The target was a HIT domain-containing protein from Methanobacteriales, possibly one domain of a longer chain. Its binding site combined strands bearing small hydrophobic residues and histidines, loops rich in charged residues, and a little helix.

Target sequence: MIILAPDQRNLGTCVVALKRDEKELSRLKDEEWADFSQLVKKLESAMRKAFNSTHFNWGCLMNSAYQEDPPCPHLHWHFIPRYKNPVEFNGKIFDDPCFGKSTMYNRDPPIKLSSNFKTEIKKHILKYLKLKSGRDDKST

The binder was a nanobody (VHH), starting from this sequence: QLQLVESGGGLVQAGGSLRLSCTASGSDLYMGWFRQGPGKEREFVAYIWPSDMSQYYADSVKGRFTISRDNAKNTLYLQMNSLKSEDTAVYYCAAASIEGFGKRVWGKGTRVTVSS

In silico complex, binder last:
Amino acid sequence: MIILAPDQRNLGTCVVALKRDEKELSRLKDEEWADFSQLVKKLESAMRKAFNSTHFNWGCLMNSAYQEDPPCPHLHWHFIPRYKNPVEFNGKIFDDPCFGKSTMYNRDPPIKLSSNFKTEIKKHILKYLKLKSGRDDKST
Amino acid sequence: QLQLVESGGGLVQAGGSLRLSCTASGSDLYMGWFRQGPGKEREFVAYIWPSDMSQYYADSVKGRFTISRDNAKNTLYLQMNSLKSEDTAVYYCAAASIEGFGKRVWGKGTRVTVSS
Repeated sequence: MIILAPDQRNLGTCVVALKRDEKELSRLKDEEWADFSQLVKKLESAMRKAFNSTHFNWGCLMNSAYQEDPPCPHLHWHFIPRYKNPVEFNGKIFDDPCFGKSTMYNRDPPIKLSSNFKTEIKKHILKYLKLKSGRDDKST
Repeated sequence: QLQLVESGGGLVQAGGSLRLSCTASGSDLYMGWFRQGPGKEREFVAYIWPSDMSQYYADSVKGRFTISRDNAKNTLYLQMNSLKSEDTAVYYCAAASIEGFGKRVWGKGTRVTVSS
């Protein structure tokens, strides 16, 4: 499951969530590792084509779940495209003022976009995912 | 403000059925049911993903319980069939917040007691 993040300071930032209930990365099944490997290839390629992303940060960071007692984590990854150069999309310029450093040093306010704008981001990403992915279960 | 209200708990004999309801709105991620039995830790029961309506179940309830959502009523359901004494628990509705993935909003729970 790929979900566009609410904060788009880095254009195309997503959360990748396991659909199955699982709390720990070490308990991921072998077939789920293989699926994740294919997803990484497709998603990175799609972001390079859609937005000219320079590189990508991946993090399995579940800190928010441990603010609750008892904690109830759900396995997911943060996916953060990084940009050496500004990118224009849908009339807005996006940049990465912390390029070359951790995004934790970004002091800018979050960029929360309208539902319509987020839909256009999703459509643009999906265009390049479909060109690469060709769903094999439809053809079998 | 995501708010969750469960209903439909009660006393039922083994082999019986109950349907739990949870009124929820505004979740873009996933919704599900958890339960906590006497002297046990809270455990996963079922999820439903709102984007494609895909469903996932704990092995202990697979084939007996069905999760569903009525989007027109903003209501999550858990149909529990072939109930066993081991299903005795407080059942909680949960939804993931869009603001912080991995952090859940919980209902207050509804008690289900399965008598032998």

Residues are numbered sequentially along each chain, not by an antibody scheme. Every effect reported here rests on a model's assessment of a predicted interface, so both structures and outcomes were computed rather than measured.

The starting design served as the first running best, and the first edit was R104E. Binder R104 lay against target C72, hydrogen-bonded to that residue's backbone, and used its own backbone to bond to target E68. Predicted binding was greatly reduced. The model could not place the variant with confidence. Losing arginine's long, positive side chain was the likely problem, perhaps aggravated by putting an acid near target E68.

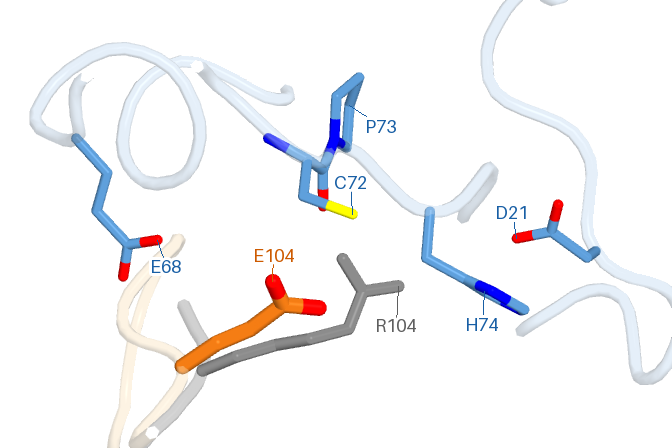
R104E is overlaid on the earlier pose near target D21, E68 and C72, with the old side chain gray, the new one orange and target residues blue. The close-ups each come from a single predicted structure, whose polar contacts are dashed; the text follows the consensus of the predictions, so the two can differ.

W49R replaced a binder tryptophan that rested on target M1, A17 and K19 and hydrogen-bonded to the K19 backbone. This variant was a much poorer predicted binder, with no reliable placement. Arginine probably could not reproduce the broad, flat surface of the ring.

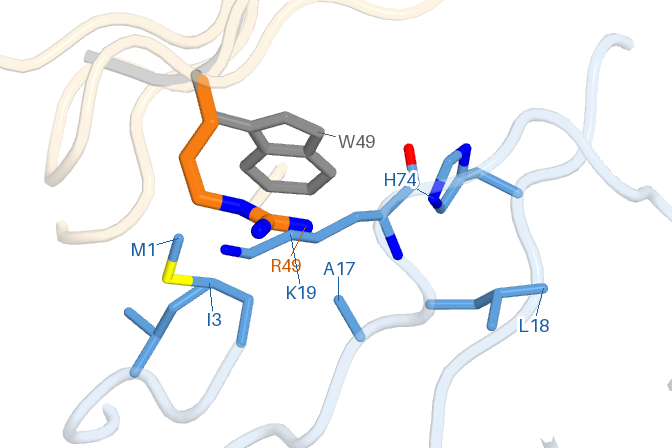
W49R is overlaid on the earlier pose beside target M1, A17 and K19.

W49T changed the same tryptophan, while G102D replaced a binder glycine that only grazed target A65 and C72. The pair was predicted to bind far worse. No trustworthy complex emerged. Losing the ring again offered an explanation, but the aspartate's share could not be separated.

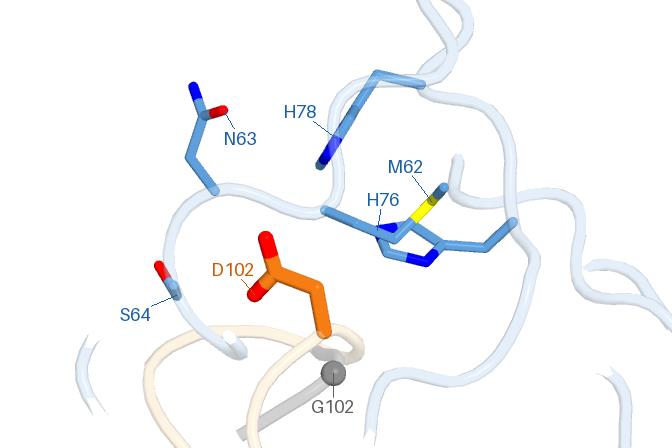
G102D is shown with target M62, N63, S64, H76 and H78.

The next variant combined S54Q, at a binder serine just brushing target K19, with R104V, at the arginine contacting target E68 and C72. By the model it was far less likely to bind, and its position was uncertain. Valine is uncharged, so the result hinted that losing arginine was itself costly, although S54Q might have contributed.

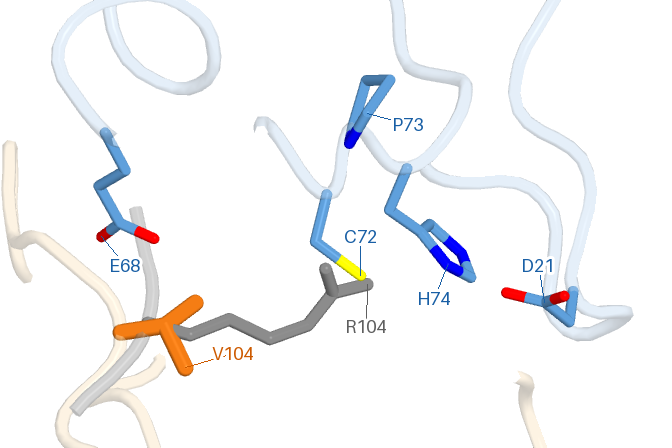
R104V is overlaid on the earlier pose near target D21, E68 and C72.

Y47F and G102H came together. Binder Y47 hydrogen-bonded to target D21 and lay against D21 and H74, while binder G102 made little contact. Predicted binding was essentially unchanged, and the starting design remained the running best. Binder F47 kept the packing without the hydrogen bond, and H102 met target S64. Binder S51 left target M1, and binder R104 lost its bond to target E68. The tyrosine hydroxyl seemed dispensable, unless the histidine compensated for it.

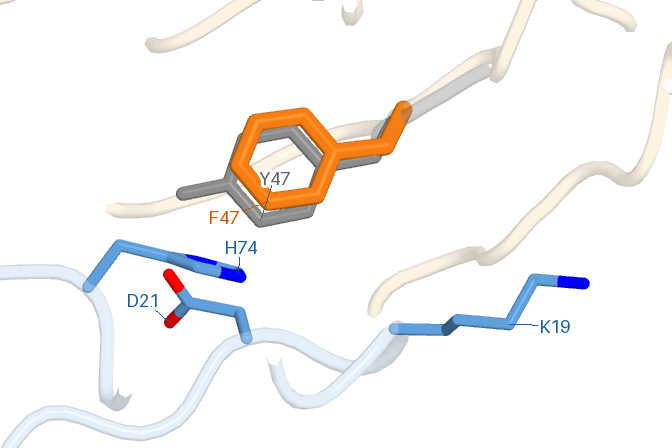
Y47F is shown with target K19, D21 and H74.

Y47N replaced that tyrosine with a smaller polar residue, and I98F enlarged a binder isoleucine that touched target P6. Predicted binding improved, and this variant became the running best. Binder N47 hydrogen-bonded to the backbone of target K19, and F98 settled on target I3. Binder R104 gained a salt bridge, a pairing of opposite charges, with target D21. Meanwhile, binder L29 lost contact with target I3, and binder E99 lost its salt bridge to target K112. Removing the tyrosine may have freed D21 for the arginine, but neither edit was tested alone.

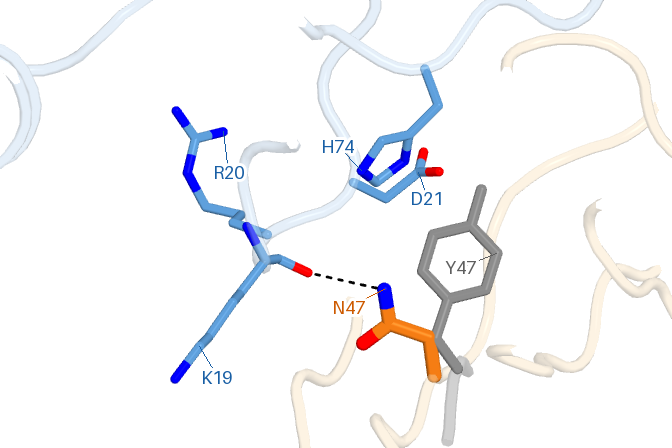
Y47N is shown with target K19, R20, D21 and H74.

F98I then reversed the edit lying against target I3, while G102F put a ring on the glycine that now skimmed target A65 and H76. The result was a better predicted binder and the new running best, carrying Y47N and G102F. Binder I98 touched target I3 and V15. Binder F102 took over target A17, H74 and H76 from its neighbor F101, which shifted to target H78, and binder W49 gained target H74. The adjacent phenylalanines probably covered this histidine-rich surface more fully than one could.

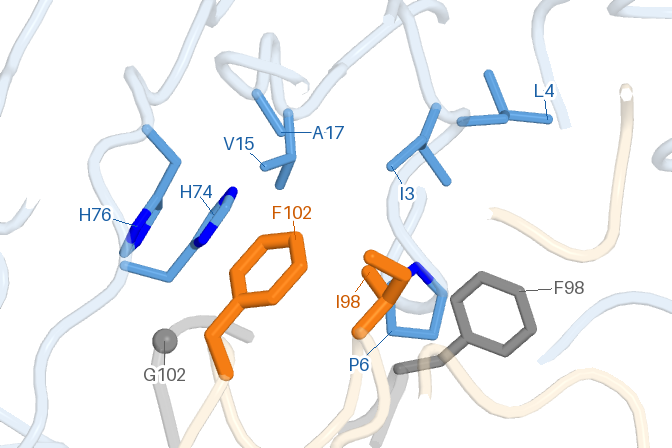
G102F and F98I are shown with target I3, V15, A17, H74 and H76.

G100E changed a binder glycine in faint contact with target S64, and R104E replaced the arginine now engaging both target D21 and C72. Together they were predicted to diminish binding sharply, leaving no dependable pose. A glutamate at 104 would be expected to repel target D21, while the effect of G100E remained unknown.

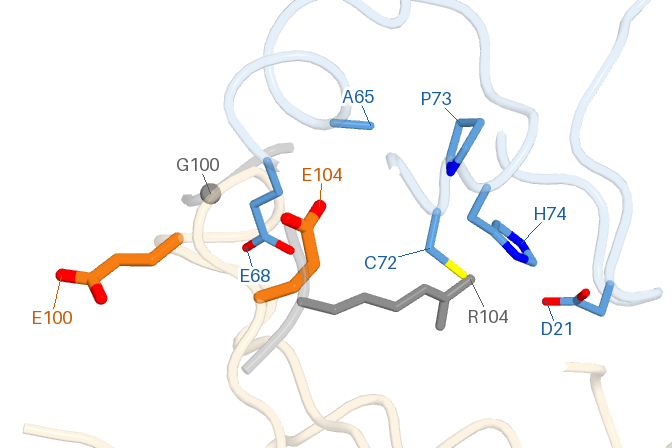
R104E and G100E are overlaid on the earlier pose near target D21, A65, E68 and C72.

N47Y restored tyrosine where asparagine bonded to the backbone of target K19, and R104Y exchanged the salt-bridging arginine for another tyrosine. Predicted binding was reduced. Binder Y47 hydrogen-bonded to the backbones of target K19, R20 and D21, but Y104 kept only the packing against target C72. The arginine's lost polar interactions may have outweighed the gains at 47, a reminder that added contacts need not make a better interface.

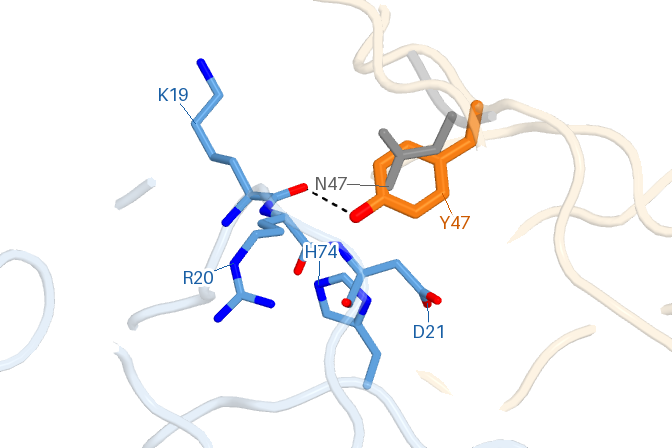
N47Y is shown with target K19, R20, D21 and H74.

S54D altered the binder serine at the fringe of target K19. This single edit was predicted to boost binding and joined Y47N and G102F in the running best. Binder D54 formed a salt bridge with that lysine, which also paired with binder D52. With no other contact changes, better charge matching was the likely reason.

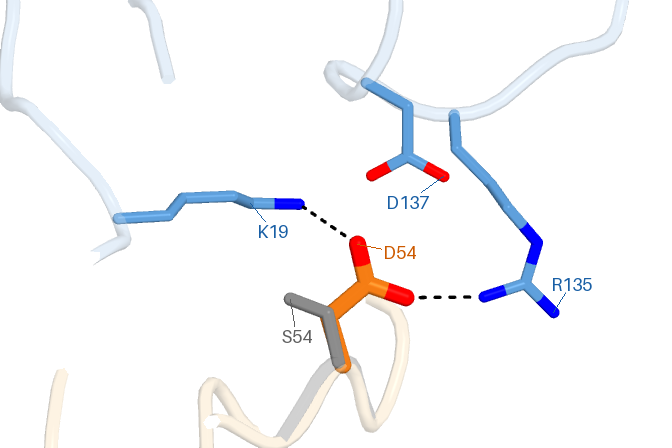
S54D is shown with target K19, R135 and D137.

I98W and F101E changed two hydrophobic binder residues, the first lying on target I3, P6 and V15 and the second on target V15 and H78. The variant was predicted to bind worse. Binder W98 spread over target I3, V15, A17 and H76, while E101 met target S64. Binder F102 gained a backbone hydrogen bond to S64 but lost target A17, and binder W49 lost target H74. Crowding by tryptophan, a charge in place of a hydrophobic ring, or both could have been responsible.

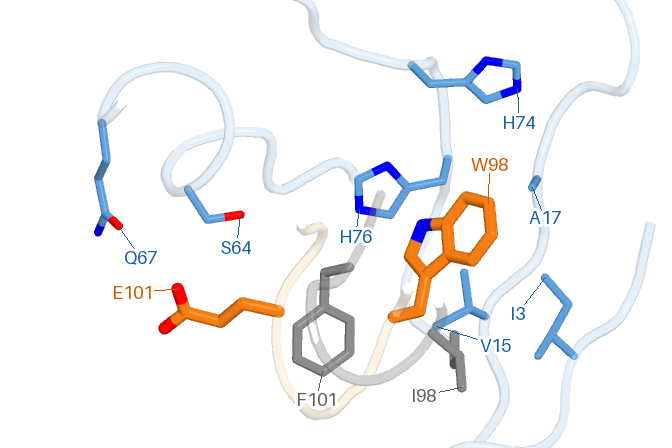
I98W and F101E are shown with target I3, V15, A17, S64 and H76.

I98F changed the same isoleucine, this time with R104G, which removed the side chain contacting target D21 and C72. This was a poorer predicted binder than the running best. Binder F98 retained only target I3, and G104 scarcely reached target E68 and C72. Nearby, binder F34 moved from target C72 to D21. Because I98F had appeared in an improved variant, the missing arginine was the likelier cause.

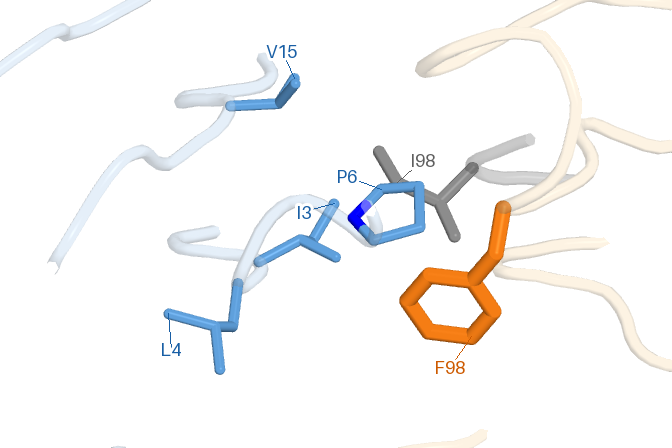
I98F is shown with target I3, L4, P6 and V15.

R104L, made alone, put a hydrophobic residue in place of the arginine at target D21 and C72. Predicted binding was strongly reduced. Binder L104 only brushed C72, with neither salt bridge nor hydrogen bond, and binder W49 lost target H74. This pointed to a need for arginine's reach and charged tip. The contacts did not explain why leucine fared worse than the glycine-containing variant.

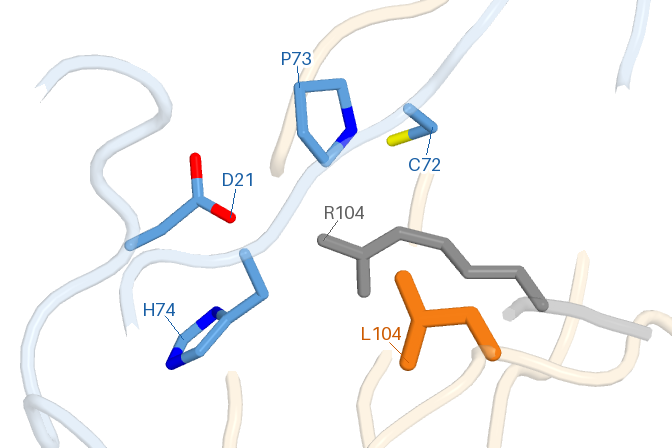
R104L is shown with target D21, C72, P73 and H74.

F102G returned the binder ring on target A17, H74 and H76 to glycine. The model made this variant less likely to bind. Binder F101 moved back onto those residues and gave up target H78, while binder I98 lost target V15. This reversal isolated position 102 and supported the idea that the phenylalanine helped by extending the covered surface.

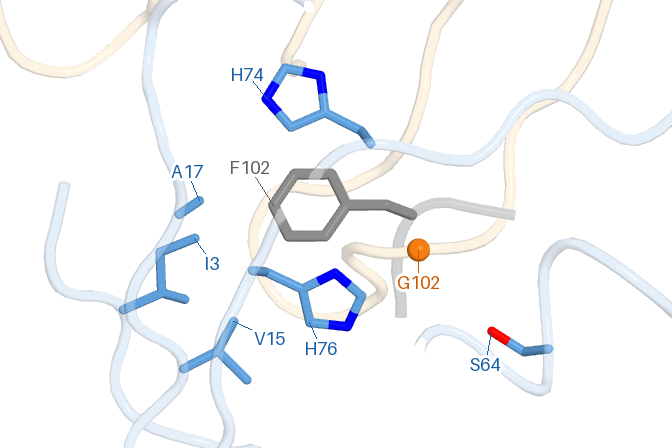
F102G is shown with target V15, A17, H74 and H76.

Y56D was paired with K103T. Binder Y56 lay along target K19 and R20, while binder K103 hydrogen-bonded to target Q67 and leaned on E68. The variant was predicted to bind much worse. Binder D56 kept only target R20, and T103 kept only target E68. Either loss could have mattered, and the new acid formed no salt bridge despite its basic neighbors.

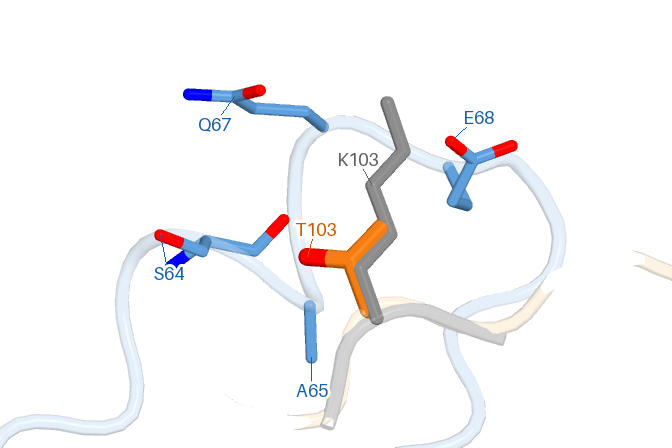
K103T is shown with target S64, A65, Q67 and E68.

Y56K changed only the tyrosine resting on target K19 and R20. It produced a far poorer predicted binder. Binder K56 still touched K19 but no longer R20. Since variants with either charge at 56 fared badly, the position probably favored a flat ring against these long target side chains.

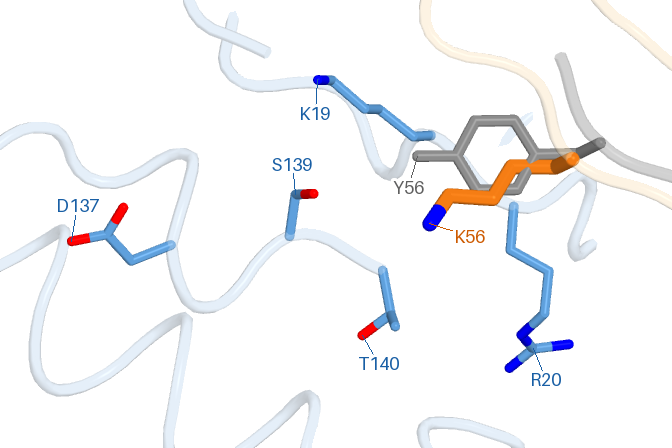
Y56K is shown with target K19, R20 and D137.

W49I put a smaller hydrophobic residue in place of the binder tryptophan, which covered target M1, K19 and H74 and bonded to the K19 backbone. Predicted binding was greatly reduced. Binder I49 kept target M1 and K19 but lost H74 and the hydrogen bond, and binder F101 left target H78. Hydrophobicity alone appeared insufficient, as tryptophan also supplied breadth and a hydrogen-bond donor.

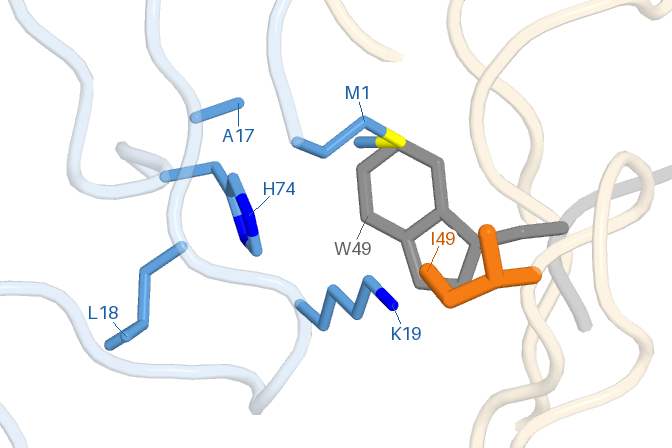
W49I is shown with target M1, A17, K19 and H74.

The best design overall carried Y47N, S54D and G102F. It was predicted to bind far better than the starting design, and its interface was modelled with confidence.

Final sequence: QLQLVESGGGLVQAGGSLRLSCTASGSDLYMGWFRQGPGKEREFVANIWPSDMDQYYADSVKGRFTISRDNAKNTLYLQMNSLKSEDTAVYYCAAASIEGFFKRVWGKGTRVTVSS

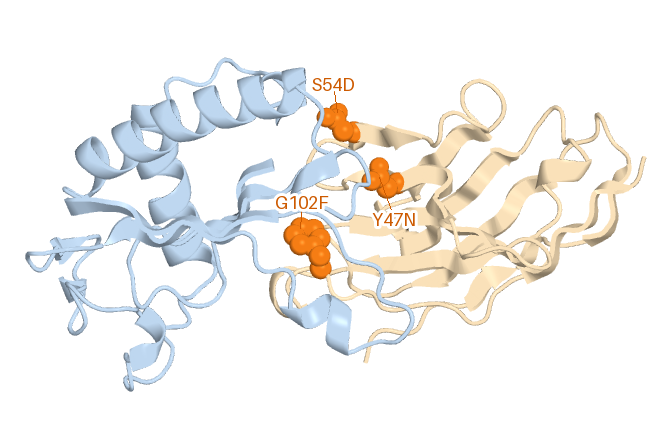
The final complex is shown with the target pale blue, the binder pale orange and the side chains that differ from the start as orange spheres.

The predictions favored a binder that matched the target's charged loops and covered the adjoining strands. Around target K19, they favored acids at binder 52 and 54, tryptophan at 49 and tyrosine at 56. Asparagine at binder 47 added a bond to the target backbone, although its benefit was never isolated, and D52 was never edited. At target D21 and C72, they consistently favored arginine at binder 104. Across target I3, V15, A17 and histidines 74, 76 and 78, they favored isoleucine at binder 98 beside phenylalanines at 101 and 102, with the clearest evidence for 102. Binder K103 supplied a hydrogen bond to target Q67 whose separate value remained uncertain.

By the model, the main things to avoid were replacing binder R104, W49 or Y56, and removing the ring at 102. Combining a bulkier residue at binder 98 with an acid at 101 was also disfavored. Added charge was predicted to help where it met an opposite charge without sacrificing an existing contact.